Reading a minibinder interface on a YbaK/EbsC family protein

A tyrosine on one of the target's strands was the landmark of this site, offering a ring for hydrophobic packing and a hydroxyl for hydrogen bonding. The target was a YbaK/EbsC family protein from an unclassified Micromonospora, possibly a single domain of it, and the binder was an 89-residue miniprotein. All structures and binding effects described here came from prediction, and none from laboratory measurement.

Target sequence: MTHSRDAVPTPMRILDRAGATYAVATHRAIRTSDDVAALLDFPVTRSVKTLAFQGPPDTVVLAVLPGPARLDYRGLAEAVGTSRSRLRPADPAVLDALDMEPGGASPLTDADGVITVFDVAVAGMGPVYCGSGRNDRTLQVDGRDLLRLARNPREAPITRAAD

Starting binder sequence: MKKKYRLKVETEDGTVIEVENFKTAEEGLRYKAGMLSIFNPEIAKVDIKGIPKEIFEKLRKVFEKEGDKALLRALERLEKAWEEEEEEQ

The landmark was target Tyr129, which in the starting model met Gly34, Met35 and Ile38 of the binder's first helix. Alongside, the binder's second strand paired with the target strand running from Tyr22 to Thr26. A script chose the mutations, and each trial was built on and compared with the best design so far, called the baseline. Mutations always refer to the binder.

Trial 1 introduced p.Met35Trp in the first helix and was predicted to bind far worse. The methionine had nestled among target Ala23, Val24, Ala25, Tyr129, Leu139 and Gln140, whereas the variant could not be placed reliably on the target. A flexible side chain can follow an uneven surface, and the broad, rigid indole probably could not.

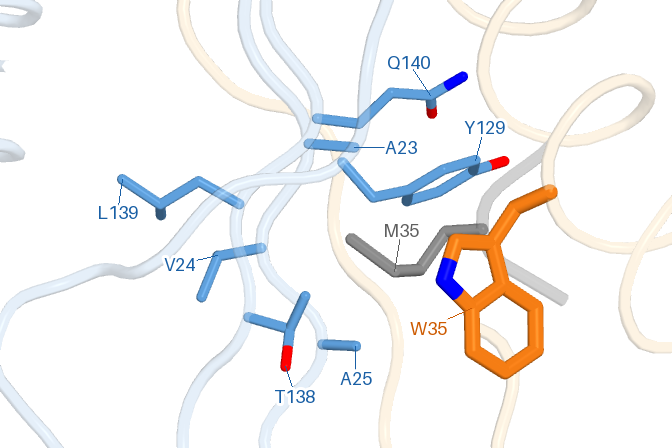
Binder p.Met35Trp near target Ala23, Ala25, Tyr129 and Gln140, with the old side chain gray, the new one orange and target residues blue. These views use one predicted model apiece and draw its polar contacts as dashes; some don't hold up in repeat predictions, and the text doesn't count them.

Trial 2, p.Ile17Leu in the second strand, was predicted to bind worse. Isoleucine had only grazed target Val24 and Ala25. Leucine rested more fully against Ala25, but binder Val19 lost contact with target Ala23. Moving the side-chain branch may have traded one contact for another, and leucine also favors strands less than isoleucine does.

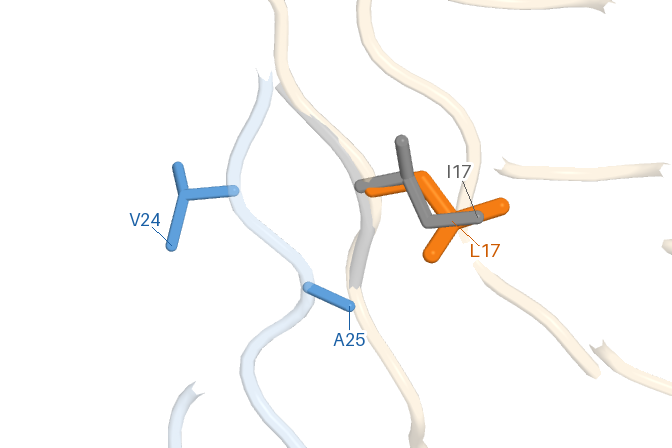
Binder p.Ile17Leu beside target Val24 and Ala25.

With p.Val19Ile, further along that strand, trial 3 was also predicted to bind worse. Both residues lay against target Ala23, so the extra carbon found no new partner. Crowding was possible, but the contacts did not show a cause.

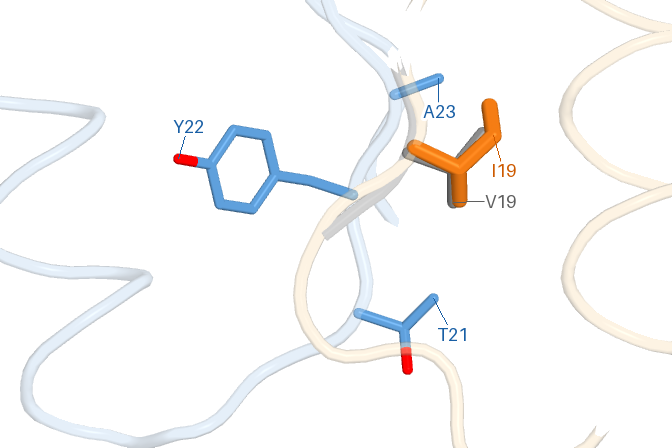
Binder p.Val19Ile near target Thr21, Tyr22 and Ala23.

Trial 4 combined p.Asp13Gly, p.Glu20Leu and p.Gly34Asp, and was predicted to bind worse. Loop residue 13 lost a faint touch on target Leu39, while Leu20 kept the glutamate's backbone bonding and packing with target Tyr22. Asp34 lacked the glycine's backbone hydrogen bond to target Tyr129. Binder Ile38 gained contact with target Arg46, and Phe39 with Phe42 and Tyr129, but Met35 left target Val24 and Ala25, and Val19 left Ala23. A side chain at position 34 may have displaced the helix, although no mutation was isolated.

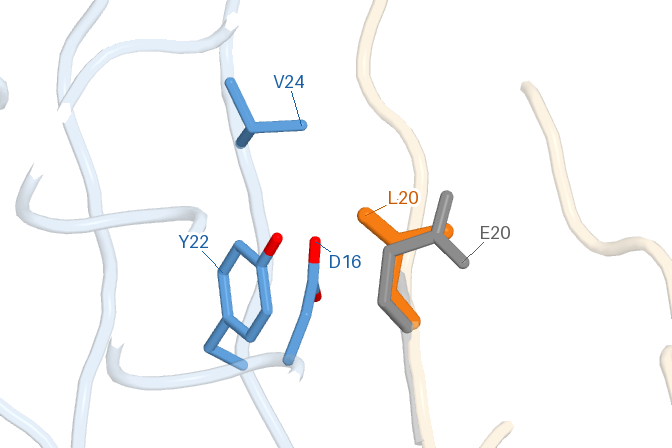
Binder p.Glu20Leu near target Asp16, Tyr22 and Val24.

The design in trial 5, carrying p.Glu20Trp, p.Tyr31Phe and p.Ile38Asn, was predicted to bind far worse. No dependable complex emerged. In the baseline, Tyr31 of the first helix lay against target Thr21, Tyr22, Ala23, Pro127 and Gln140, and Ile38 against Phe42 and Tyr129. Removing the tyrosine's hydroxyl, putting a polar amide against aromatic rings or adding bulk at position 20 could each have contributed.

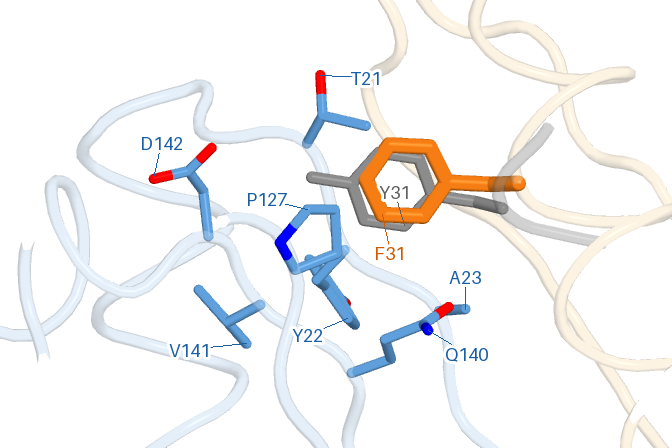
Binder p.Tyr31Phe among target Thr21, Tyr22, Ala23, Pro127 and Gln140.

Trial 6 made p.Glu20Arg alone and was predicted to bind far worse. The glutamate had paired with target Tyr22 at the end of the binder strand, and with arginine the binder's position became uncertain. Charge reversal might have mattered, but the glutamate had no salt bridge to the target to lose, so the reason stayed unclear.

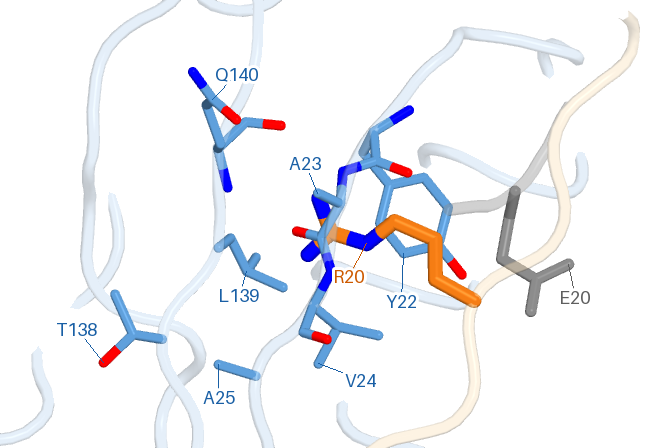
Binder p.Glu20Arg overlaid on the baseline pose, with target Tyr22, Ala23, Val24 and Gln140.

In trial 7, p.Val19Leu, p.Glu20Ala and p.Glu66Arg together were predicted to bind far worse. Val19 and Glu20 had met target Ala23 and Tyr22, while Glu66, in the second helix, had no lasting target contact. The variant gave no trustworthy pose. Altering adjacent strand residues may have disturbed the pairing, though a role for the helix mutation could not be excluded.

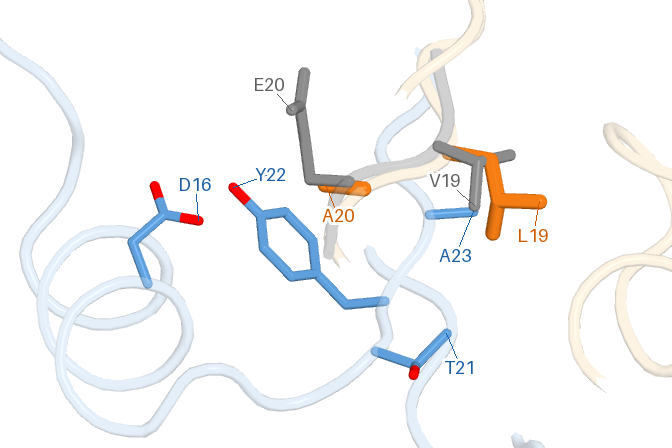
Binder p.Val19Leu and p.Glu20Ala near target Asp16, Thr21, Tyr22 and Ala23.

Trial 8 brought together p.Thr15Ile, p.Tyr31Asp and p.Ile38Met, and was predicted to bind far worse. Again the binder could not be located with confidence. Thr15 had only skimmed the target around His27, but Tyr31 and Ile38 had packed well. Replacing the ring by target Ala23 and Pro127 with a short, charged group was a plausible cause, though not one tested separately.

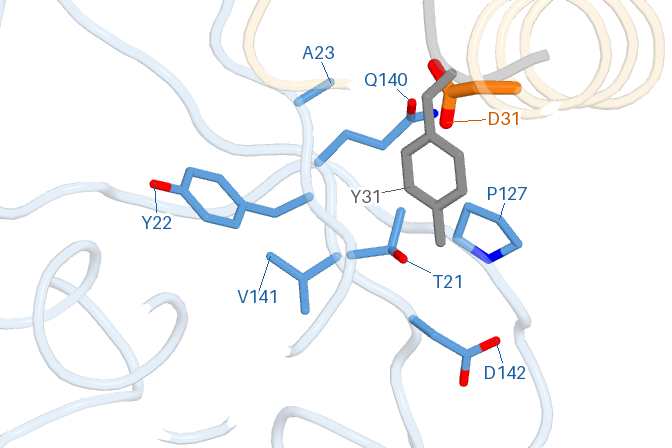
Binder p.Tyr31Asp among target Thr21, Tyr22, Ala23, Pro127 and Gln140.

Trial 9, p.Glu54Ser in the second helix, was predicted to bind better and became the baseline. Neither residue held a contact with the target, so any benefit was presumably indirect, perhaps through the binder's fold or charge. In this baseline, binder Thr15 rested against target His27, and binder Asn40 hydrogen-bonded backbone to backbone with target Leu39.

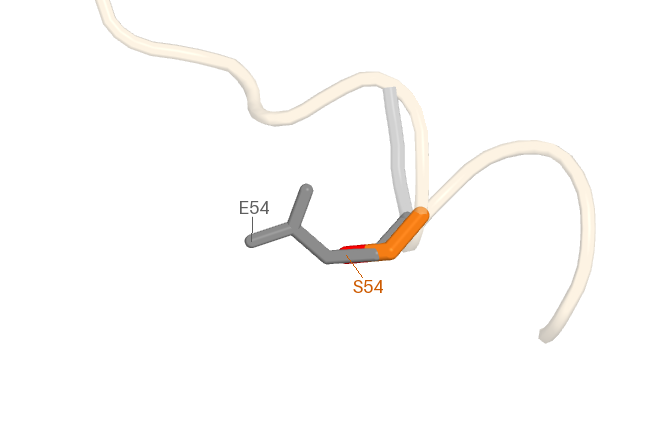
Binder p.Glu54Ser, with no target residue close enough to be drawn.

On that background, trial 10 tested p.Glu20Ala and was predicted to bind far worse. Alanine preserved both the backbone bonding and the packing with target Tyr22. Further away, binder Ser37 gained a hydrogen bond to target Tyr129, while Asn40 lost its bond to target Leu39. This suggested a shift across the interface, since nothing at the mutated position explained so large a drop.

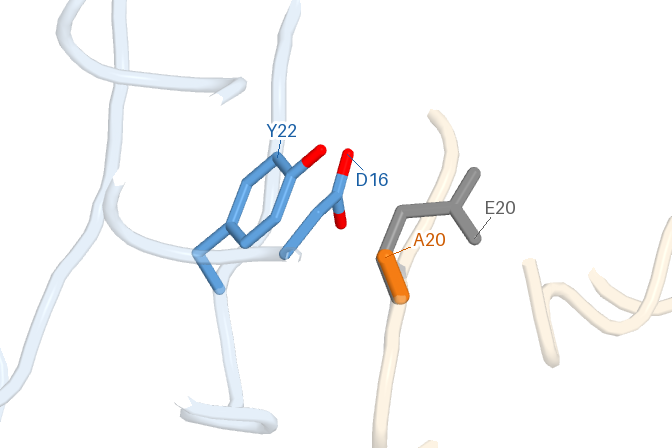
Binder p.Glu20Ala beside target Asp16 and Tyr22.

Trial 11 placed p.Asn21Leu in the loop after the strand and was predicted to bind far worse. The asparagine had hydrogen-bonded to target Asp16 and the backbone of Ala20, lain against Gly19 and Ala20, and bonded to Thr21 through its own backbone. The variant had no convincing docked arrangement. Leucine is similar in size but its side chain cannot form hydrogen bonds, which suggested that the amide helped anchor this end.

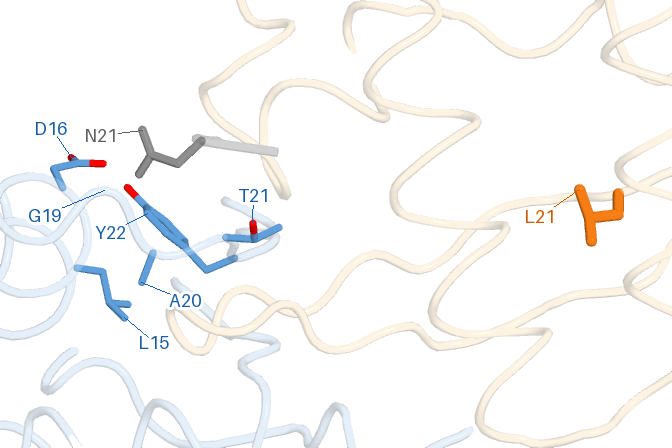
Binder p.Asn21Leu overlaid on the baseline pose, with target Asp16, Gly19, Ala20 and Thr21.

For p.Val16Ile in the second strand, trial 12 was predicted to bind about as well as the baseline, which stayed in place. Both residues bonded to target Thr26 backbone to backbone. That interaction needs no particular side chain, and both are beta-branched residues suited to strands.

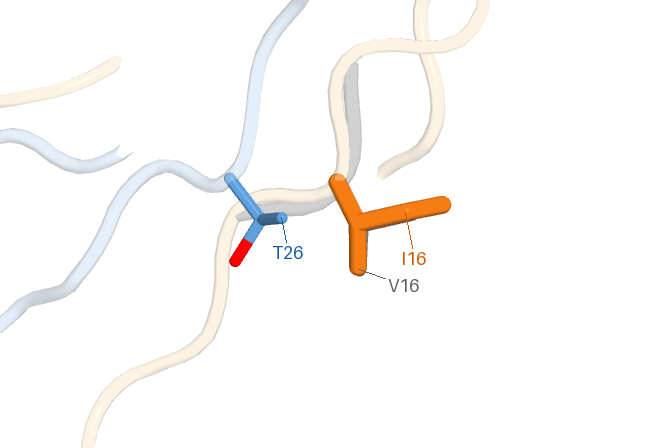
Binder p.Val16Ile beside target Thr26.

Trial 13, p.Thr15Val in the same strand, was predicted to bind worse. Valine kept the contact with target His27, but the bond between binder Asn40 and target Leu39 disappeared. The two side chains are nearly the same shape, so the threonine's hydroxyl may have mattered, even without an evident hydrogen bond to the target.

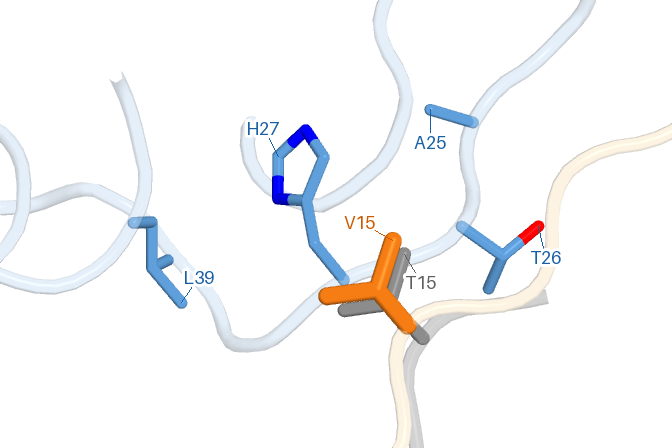
Binder p.Thr15Val near target Ala25, Thr26, His27 and Leu39.

Trial 14 combined p.Val16Phe, p.Lys23Glu and p.Tyr31Leu, and was predicted to bind far worse. No reliable pose remained. Loop residue Lys23 had donated a hydrogen bond to the backbone of target Gly19, which a glutamate side chain could not do. Leucine offered less surface than the Tyr31 ring, and phenylalanine added bulk by target Thr26. Their separate effects were unknown.

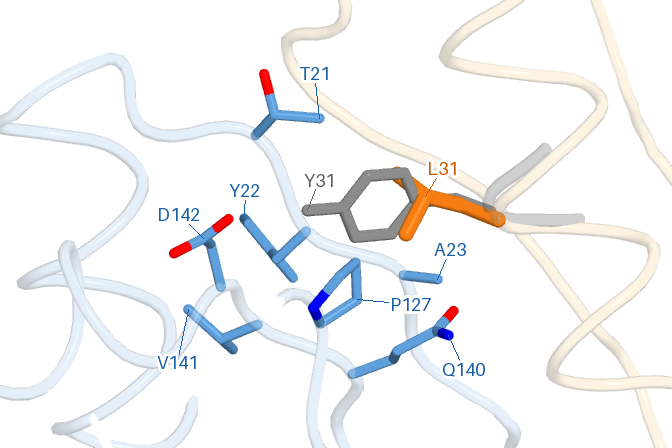
Binder p.Tyr31Leu among target Thr21, Tyr22, Ala23, Pro127 and Gln140.

With p.Asp13Gln, in the loop before the strand, trial 15 was predicted to bind far worse. Aspartate had merely brushed target Leu39, and glutamine made no lasting contact. Yet binder Ile38 and Asn40 lost their backbone bonds to target Asp41 and Leu39, respectively. Aspartate often stabilizes turns, so it may have shaped this end of the binder.

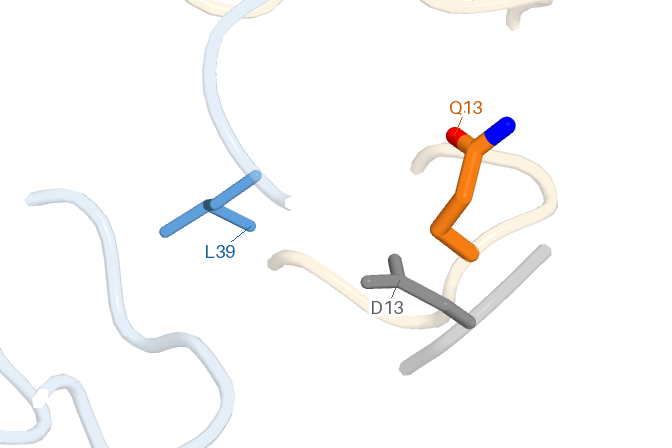
Binder p.Asp13Gln near target Leu39.

Trial 16 carried p.Val19Phe, p.Met35Thr and p.Ile38Asn, and was predicted to bind far worse. The model could not settle on a complex. Val19 had touched target Ala23, Met35 had reached from Ala23 to Tyr129 and Leu139, and Ile38 had covered Leu40, Phe42, Pro43 and Tyr129. Shorter or more polar helix residues probably weakened this hydrophobic center, while the phenylalanine may have crowded it.

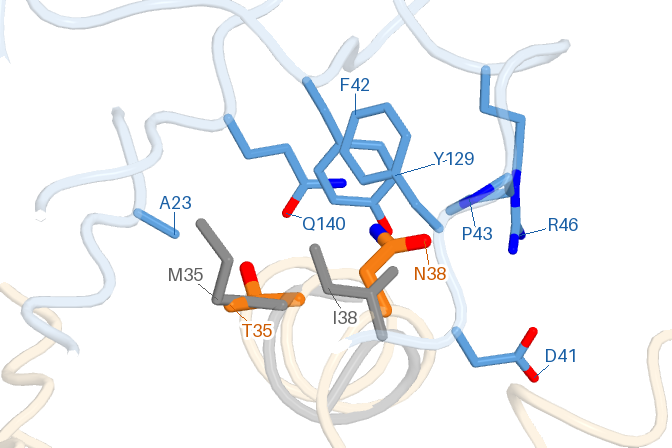
Binder p.Met35Thr and p.Ile38Asn overlaid on the baseline pose, with target Ala23, Phe42, Pro43, Tyr129 and Gln140.

Trial 17, p.Thr15Ile alone, was predicted to bind far worse. The threonine's packing against target His27 gave way to glancing contacts with Ala25, Thr26, His27 and Leu39. Like valine, isoleucine lacks the hydroxyl, and its extra bulk may explain why it fared worse still.

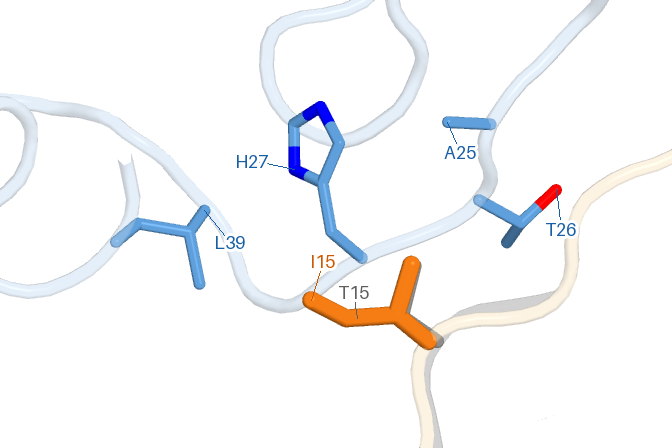
Binder p.Thr15Ile near target Ala25, Thr26, His27 and Leu39.

Trial 18 joined p.Val16Ile, p.Glu20Ala and p.Lys32Leu, was predicted to bind better, and became the baseline. Ile16 and Ala20 kept their interactions with target Thr26 and Tyr22. Position 32, in the first helix, had no steady target contact before or after, and binder Val19 lost its contact with target Ala23. None of this explained the gain. Alone, p.Val16Ile had been neutral and p.Glu20Ala strongly unfavorable, so the effect of alanine evidently depended on context. Leu32 may have helped the binder's own packing, but it was never tested by itself.

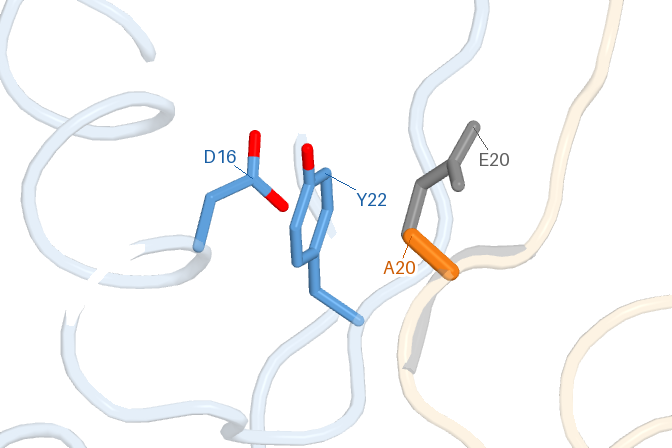
Binder p.Glu20Ala beside target Asp16 and Tyr22.

That design was the best overall, carrying p.Val16Ile, p.Glu20Ala, p.Lys32Leu and p.Glu54Ser. Its interface was modelled with confidence, and it was predicted to bind far better than the starting design.

Final binder sequence: MKKKYRLKVETEDGTIIEVANFKTAEEGLRYLAGMLSIFNPEIAKVDIKGIPKSIFEKLRKVFEKEGDKALLRALERLEKAWEEEEEEQ

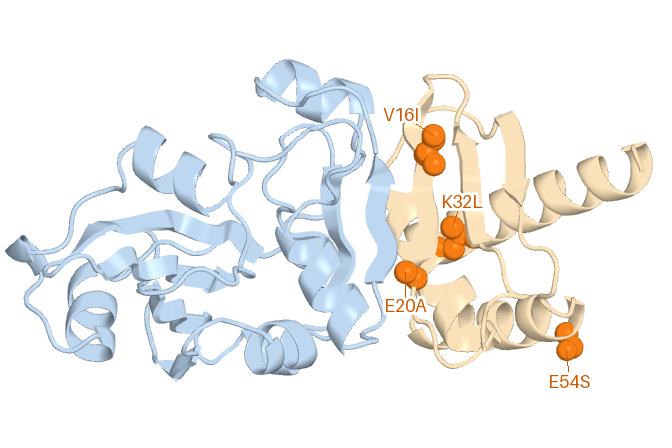
The whole final complex, with the target pale blue, the binder pale orange and side chains that differ from the start shown as orange spheres.

The predictions favored a binder that paired a strand with target Tyr22, Val24 and Thr26 through the backbones of positions 20, 18 and 16, and laid a hydrophobic helix face beside it. That face used flexible Met35 between target Ala25 and Tyr129, aromatic Tyr31 by Pro127, tiny Gly34 against Tyr129 and nonpolar Ile38 by Phe42. Support for the last three came only from contacts and combined mutations. Phe39 against target Leu39 and Leu40, and the Asp68 salt bridge to target Arg46, were also present but untested.

At the edges, the predictions favored the Asn21 amide facing target Asp16, small polar Thr15 by target His27, Asp13 in the loop, and intact backbone bonds from Ile38 and Asn40 to target Asp41 and Leu39. They disfavored tryptophan at 35, hydrophobic replacements at 15 or 21, arginine at 20, and even conservative swaps at 17 and 19. Alanine at 20 was favored only in combination, and both improving steps included a mutation that made no steady contact with the target.